Biochemist: The target is MLP-like protein 329, from Brassicales.

Target sequence: MATSGTYVTEVPLKGSADKHYKRWRDENHLFPDAIGHHIQGVTVHDGEWDSHEAIKIWNYTCDGKPEVFKERKEIDDENMVITFRGLEGHVMEQLKVYDLIYQFSQKSPDDIVCKITMIWEKRTDDSPEPSNYMKFLKSVVADMDEHVLKA

Starting nanobody sequence: QVQLVESGGGVVQAGGSLRLSCAASGSKYRPLASAWYRQAPGNVRRLVAAIYSVGNGTNYEDSVRGRFTISRDNAENTVSLQMNSLKPEDTAIYYCNVGWTSSGGRRFYESWGQGTQVTVSS

Folding the sequences together gives this model.
């Protein structure tokens, strides 16, 4: 049976929503140096680092497996939302829809939250649900927190 | 179909070096990620090192970082693992793995080599 779904989780972070938003909006080139155990590389395939609809390729390791993910970025500055629309990659072998939505909200002067929303649809009934990827994404967001604080 | 042929395994004394090589053959494929895994007796196969076709990223298991170097030769369609300062705990069967796609990147495939034994004696 073909299935689809939406996973939502929140990751508490420290500091400024503006700085975290900028890191995810414009500064993905900093990810390999900051969290290289998760993200080994990010490359702009089309556009610029700060461009709406830029296409980027991510080299990462999830659950001990090296994978590649190609996405198109959408920017919503009004709501502080960055969306990565899945185009290609290991995950797209099992999923025909895999969209990652990151929203940053200031909760108090020193506390923010990143809400991660994953919209997914299986390519076939036999495809596994992508819960391991949500676990990975939570780890990436959490571990980037320390690097944003240092910058 | 992508066929992988590994070479370079063998028996070496602790502190020695070996270079593993993995040659890929087959028509019309685009590699995405290449890796070496290893499996010691009674254990699961685990990632040792990975290298990506786009960008210059690599990934290493903590126990081999600084001692092993993965590299890629795109012209010869090979991936290599230089293993220095070998220890008895590096003894394992080493497997080459390539994640690849055909034209357009629509489907993901994996190919595995047959494995090559590395034995490090004290």
């Amino acid at each position: 049976m073909a299935t689809s779904g939406t996973y939502v989780t929140e990751v508490p972070l420290k500091g400024s929503a503006d700085k975290h938003y900028k890191r995810w909006r414009d500064e993905n080139h900093l990810f390999p140096d900051a969290i290289g155990h998760h993200i080994q590389g990010v490359t702009v395939h089309d556009g610029e680092w700060d461009s709406h609809e830029a296409i980027k390729i991510w080299n990462y390791t999830c659950d001990g497996k090296p994978e590649v993910f190609k996405e198109r970025k959408e920017i919503d500055d009004e709501n502080m939302v960055i969306t990565f629309r899945g185009l290609e990659g290991h995950v797209m072998e099992q999923l025909k829809v895999y969209d990652l939505i990151y929203q940053f909200s200031q909760k108090s002067p020193d506390d923010i939250v990143c809400k991660i929303t994953m919209i997914w649809e299986k390519r076939t009934d036999d495809s596994p649900e992508p819960s391991n990827y949500m676990k990975f994404l939570k780890s990436v967001v959490a571990d980037m927190d320390e690097h944003v604080l240092k910058a | 179909q992508v066929q992988l042929v590994e070479s370079g395994g063998g028996v070496v004394q602790a502190g020695g070096s070996l270079r593993l090589s993995c040659a890929a053959s087959g028509s019309k494929y685009r590699p995405l990620a290449s890796a070496w895994y290893r499996q010691a007796p009674g254990n699961v196969r685990r990632l040792v090192a990975a290298i990506y076709s786009v960008g210059n990223g690599t990934n290493y298991e903590d126990s081999v970082r600084g001692r092993f170097t993965i590299s890629r030769d795109n012209a010869e369609n090979t991936v290599s693992l230089q293993m220095n300062s070998l220890k008895p705990e590096d003894t394992a069967i080493y497997y080459c793995n390539v994640g690849w796609t055909s034209s357009g990147g629509r489907r993901f495939y994996e190919s595995w080599g047959q494995g090559t034994q590395v034995t490090v004696s004290s």

Structural biologist: All the structures and outcomes here are computational predictions about the interface, not measurements.

Biochemist: The first mutant is R30L+E110G. Binder R30 in CDR1 and E110 in CDR3 form salt bridges with target E88 and K65, respectively. What happens?

Structural biologist: It ranks lower, so the starting design stays. The nanobody can no longer be placed reliably. Losing the charge pairs probably hurts, but their roles can't be separated.

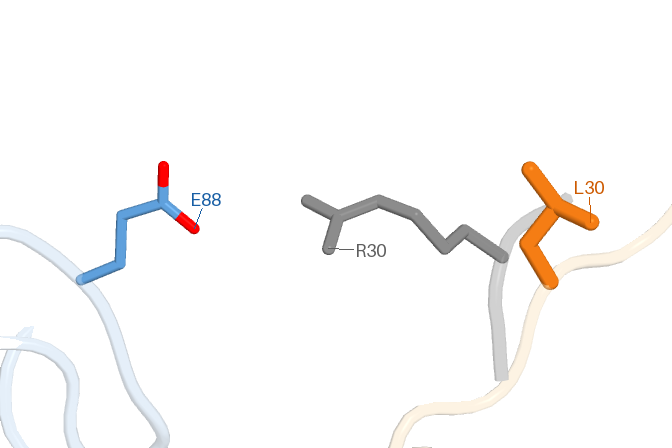
R30L overlaid on the earlier pose, with the old side chain gray, the new one orange and target E88 blue. Each close-up shows one of several predicted models, with close polar atoms joined by dashes; the text follows the consensus of the predictions, so the two can differ.

Biochemist: What about Y52W in CDR2? The tyrosine lies against target Q40, N59, P66 and V68, hydrogen bonding to Q40 and the Y60 backbone.

Structural biologist: Predicted affinity is much higher, making this the best design so far. Tryptophan contacts target Q40, N59, Y60 and P66 and hydrogen bonds to the E67 backbone. Its broader ring likely covers these strands better.

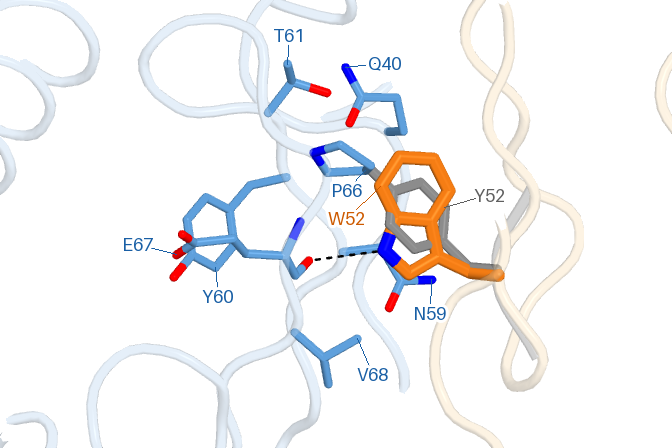
Y52W among target Q40, N59, Y60, P66 and E67.

Biochemist: And V54T? This CDR2 valine touches target T43, and its backbone hydrogen bonds to target N59.

Structural biologist: That ranks far lower. The backbone bond survives, but the T43 contact goes. Since threonine has nearly valine's shape, the spot appears to prefer a nonpolar side chain.

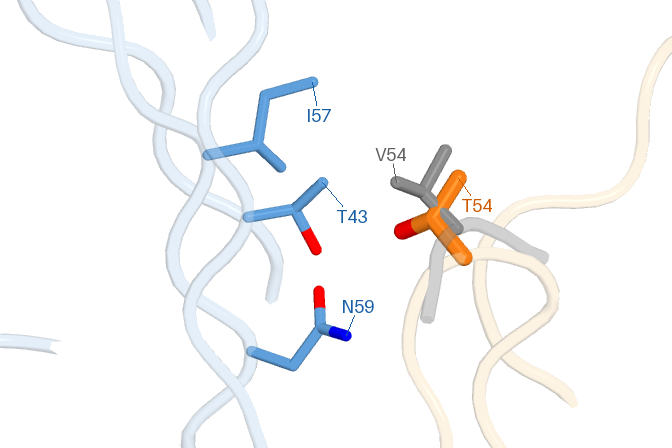
V54T with target T43, I57 and N59.

Biochemist: Binder G57, also in CDR2, only grazes target Q40. How does G57T fare?

Structural biologist: It ranks higher and is carried forward. Threonine rests against target Q40 and hydrogen bonds to target N59, probably filling space that glycine leaves empty.

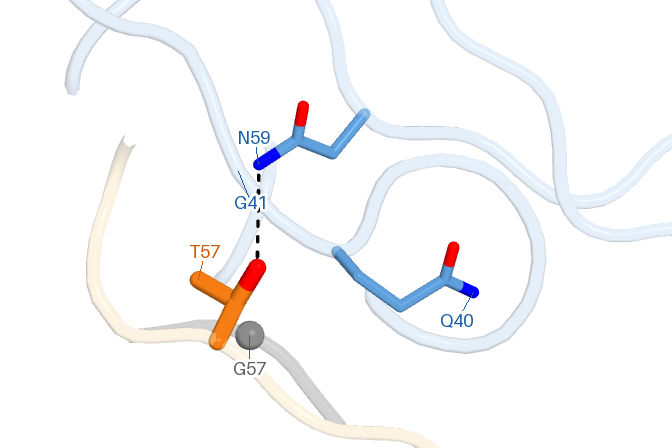
G57T beside target Q40, G41 and N59.

Biochemist: Binder V54 now touches both T43 and I57 on the target. What does V54I do?

Structural biologist: The ranking hardly moves, so valine stays. Isoleucine keeps those contacts and the backbone bond, suggesting a similar nonpolar fit. Elsewhere, binder R30 loses its salt bridge to target E88, and binder F108 its contact with target V68.

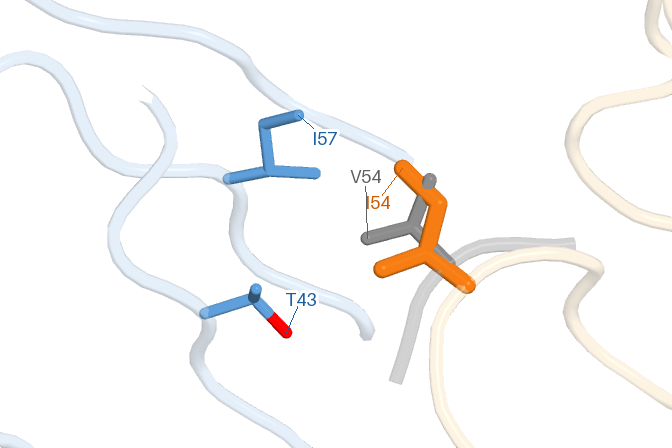
V54I with target T43 and I57.

Biochemist: How about A33V+S53V? Binder A33 in CDR1 just brushes target H90, while S53 in CDR2 has no consistent target contact.

Structural biologist: Predicted affinity is higher, and both mutations are kept. V33 meets target V68, while V53 still has no stable partner. Binder R107 and F108 lose contact with target R123 and V68, respectively, and binder E110 no longer sits near the like-charged target E93. Added packing or reduced repulsion could help, but neither mutation can be credited alone.

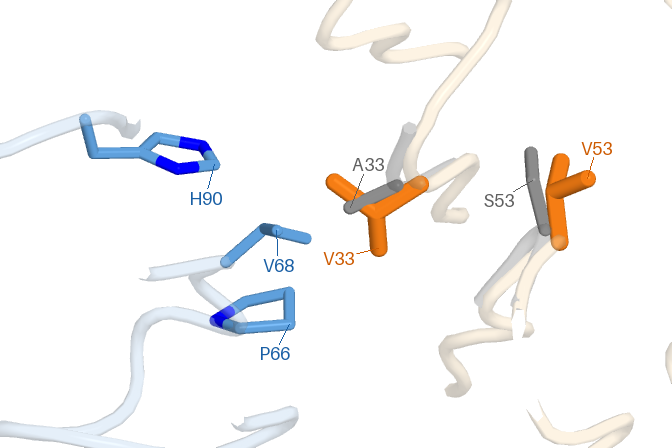
A33V+S53V with target P66, V68 and H90.

Biochemist: Binder W52 spans target Q40, N59, Y60 and P66 and bonds to the E67 backbone. What comes of W52T?

Structural biologist: A far lower rank, so tryptophan remains. No dependable binding arrangement emerges, presumably because threonine is too small to cover the same surface.

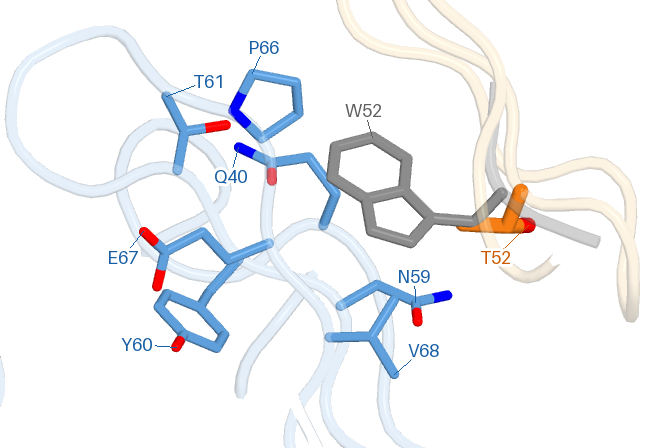
W52T overlaid on the earlier pose, near target Q40, N59, Y60 and P66.

Biochemist: And G105R, where the CDR3 glycine has only a glancing contact with target E88?

Structural biologist: Predicted affinity is essentially unchanged, and glycine stays. Arginine finds no lasting contact, so a nearby acidic residue seems insufficient to secure a salt bridge.

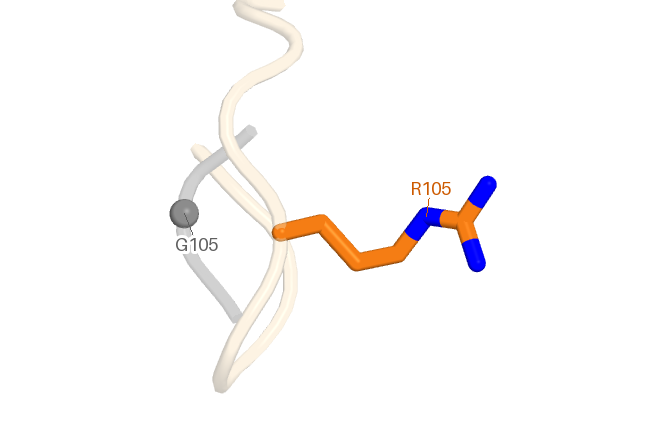
G105R, with the earlier binder overlaid on the new pose.

Biochemist: What does V54I do in the present design? The valine still touches target T43 and I57, with its backbone bonded to target N59.

Structural biologist: It ranks about level with the best design so far and isn't adopted. Those contacts all persist, and the extra carbon apparently adds little.

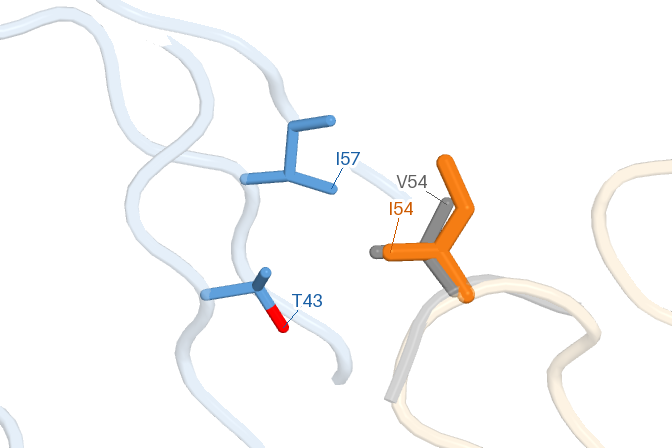
V54I beside target T43 and I57.

Biochemist: Binder T57 leans on target Q40 and hydrogen bonds to target N59. What about T57P?

Structural biologist: There is little difference in rank, so threonine stays. Proline packs against both residues without the hydrogen bond, while binder V54 loses touch with target I57. Filling this space may matter more than making that bond.

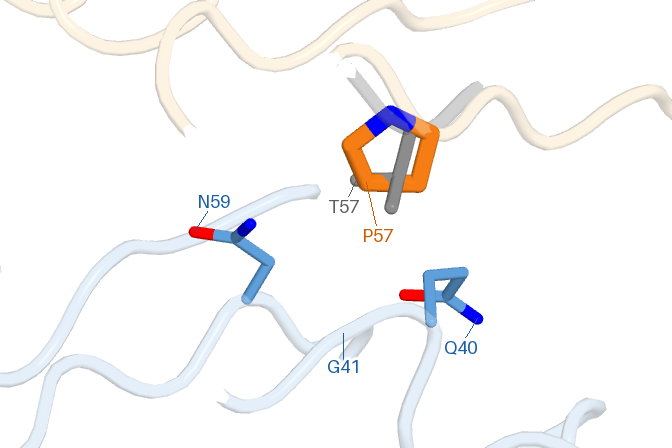
T57P with target Q40, G41 and N59.

Biochemist: G99 in the binder's CDR3 makes no regular contact with the target. How does G99D do?

Structural biologist: It ranks higher and becomes the best design so far. Aspartate sits against target H90 and hydrogen bonds to it, although binder V33 loses its contact with target V68. A carboxylate can accept a hydrogen bond from histidine, which plausibly explains the gain.

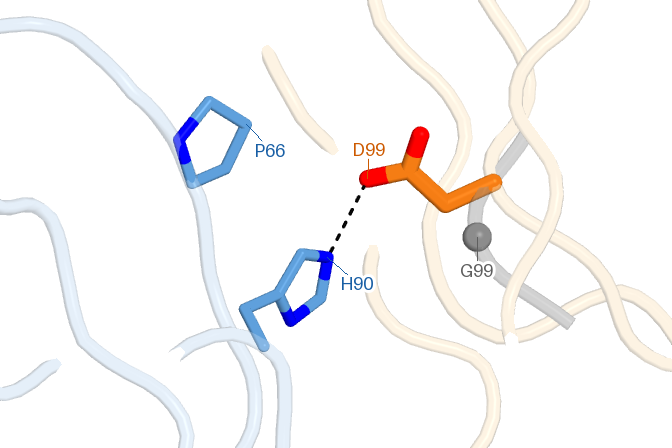
G99D with target P66 and H90.

Biochemist: What about W52N, replacing the ring that lies across target Q40, N59, Y60 and P66?

Structural biologist: Predicted affinity is far lower, and the nanobody's placement becomes uncertain. Asparagine can donate a hydrogen bond, as tryptophan does, so the missing ingredient is probably the large aromatic surface.

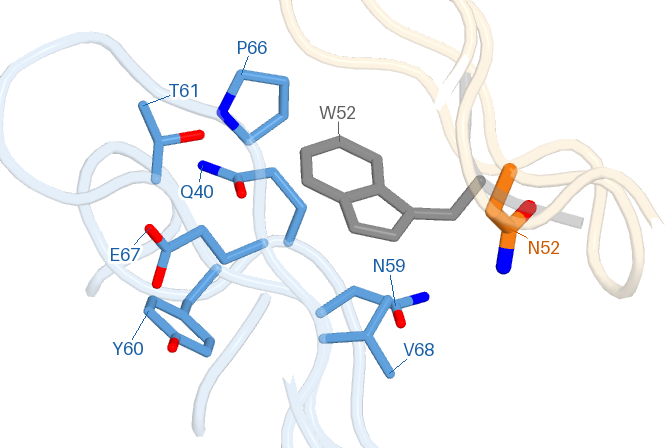
W52N overlaid on the earlier pose, near target Q40, N59, Y60 and P66.

Biochemist: The binder's own N59, in CDR2, touches target Q40 and hydrogen bonds to target T61. What happens with N59L?

Structural biologist: This mutant ranks lower, so asparagine stays. Leucine still reaches Q40 but cannot make the T61 bond, which is the likely cost. Binder framework residue L47 also loses contact with target G64.

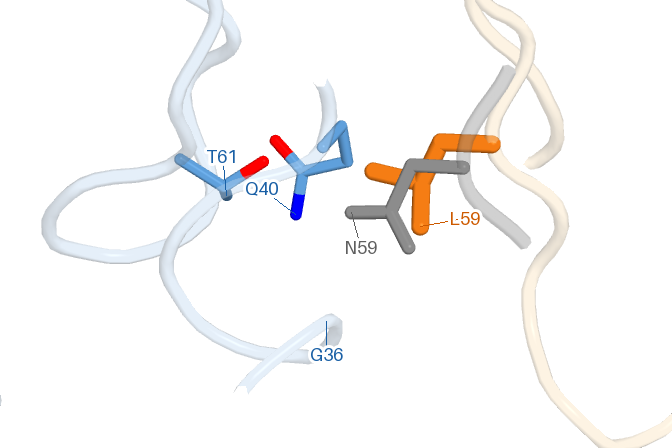
Binder N59L with target G36, Q40 and T61.

Biochemist: And N59L+D99L? Those binder residues hydrogen bond to target T61 and H90, respectively.

Structural biologist: It ranks far lower than the best design so far. The leucines touch target Q40 and H90, but both bonds vanish, as do the contacts of binder L47 with target G64 and binder W52 with target Y60. The drop exceeds that of N59L alone, suggesting that position 99 needs polarity as well as packing.

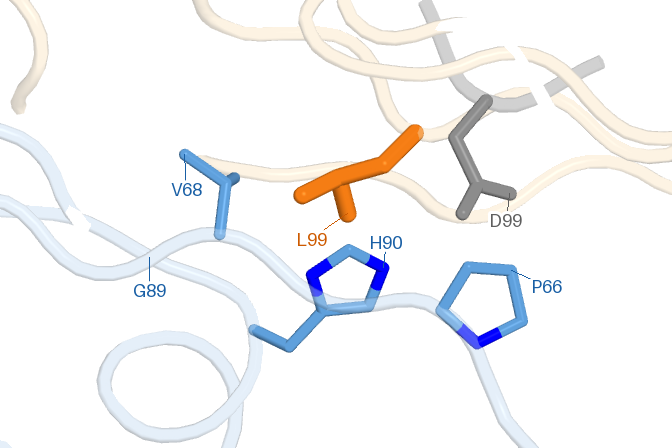
D99L with target P66, V68, G89 and H90.

Biochemist: How about G55T+F108W? Binder G55 in CDR2 skims target T43. F108 in CDR3 lies against target G89, H90 and E93, with its backbone bonded to E93.

Structural biologist: Predicted affinity is much lower, and neither is kept. W108 retains those contacts and adds target V68, and T55 hydrogen bonds to target N59. However, binder V54 loses its hold on target T43, I57 and N59. A disturbed CDR2 loop may be responsible, though the pair doesn't reveal which mutation causes it.

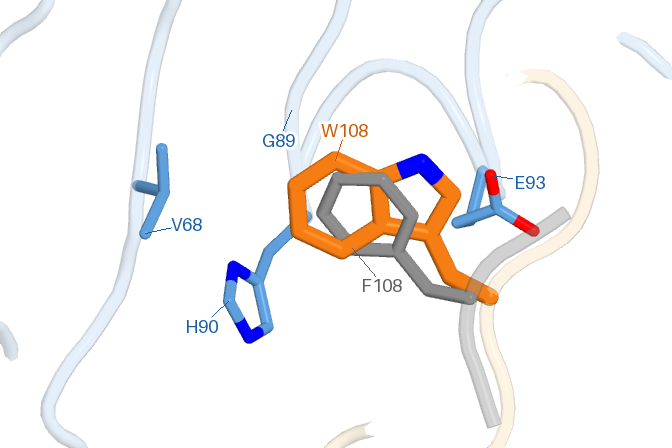
F108W with target V68, G89, H90 and E93.

Biochemist: What does V54Y do, given valine's contacts with target T43 and I57 and its backbone bond to target N59?

Structural biologist: It ranks lower, leaving valine in place. Tyrosine keeps I57 and the bond but loses T43, as threonine does. A compact aliphatic side chain seems to fit best.

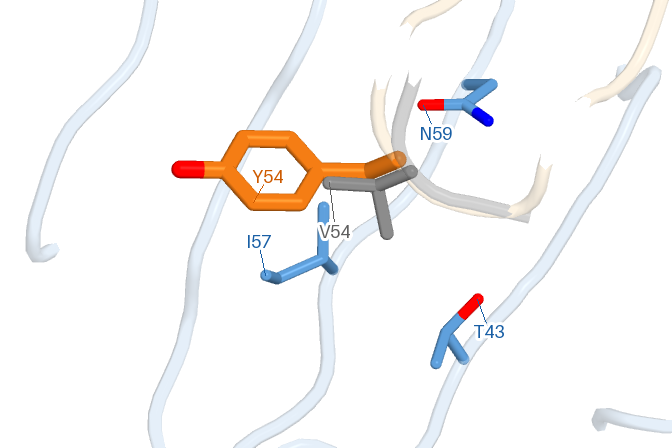
V54Y with target T43, I57 and N59.

Biochemist: And G55R, at the binder glycine that lightly touches target T43?

Structural biologist: The rank is far lower, so glycine stays. Arginine does pack against T43, so the contacts don't explain the drop. Both mutants that replace this glycine fare poorly, hinting that the loop needs its small size or backbone freedom.

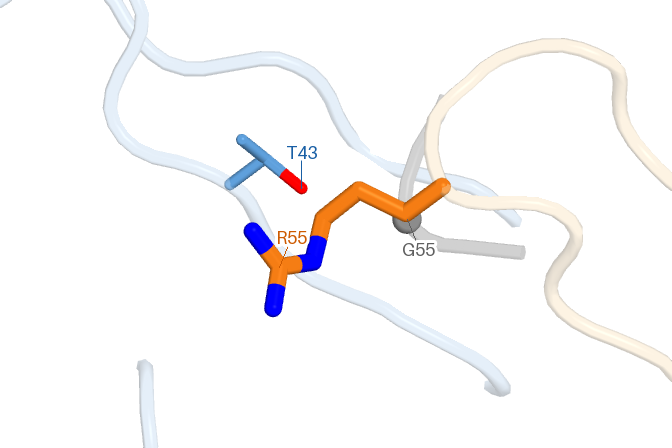
G55R beside target T43.

Biochemist: Which design is best overall?

Structural biologist: The one carrying A33V+Y52W+S53V+G57T+G99D. It ranks far higher than the start, and its interface is predicted with confidence.

Final sequence: QVQLVESGGGVVQAGGSLRLSCAASGSKYRPLVSAWYRQAPGNVRRLVAAIWVVGNTTNYEDSVRGRFTISRDNAENTVSLQMNSLKPEDTAIYYCNVDWTSSGGRRFYESWGQGTQVTVSS

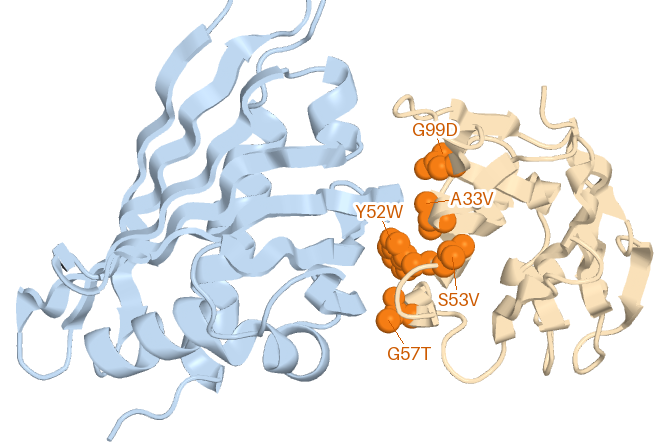
The final complex, with the target pale blue, the binder pale orange and side chains that differ from the start as orange spheres.

Biochemist: So what does this target want from a binder?

Structural biologist: The predictions favor a CDR2 that fits closely against the target's strands. That means tryptophan at binder position 52, over target Q40, N59, Y60 and P66, and valine or isoleucine at 54, against target T43 and I57. They also favor glycine at binder position 55 and threonine or proline at 57, beside target Q40.

Around that core, they favor hydrogen bonds from binder N59 to target T61 and from binder D99 to target H90. The binder's valines at 33 and 53 are supported only as a pair. In the final model, binder V33, L47 and A50 gather around target P66, binder F108 covers target G89, H90 and E93, and binder E110 pairs with target K65, though their individual contributions are unknown.

The predictions argue against small polar residues at binder position 52, threonine or tyrosine at 54, replacing G55, leucine in place of the hydrogen bonding residues at 59 and 99, and removing the R30 and E110 charges together.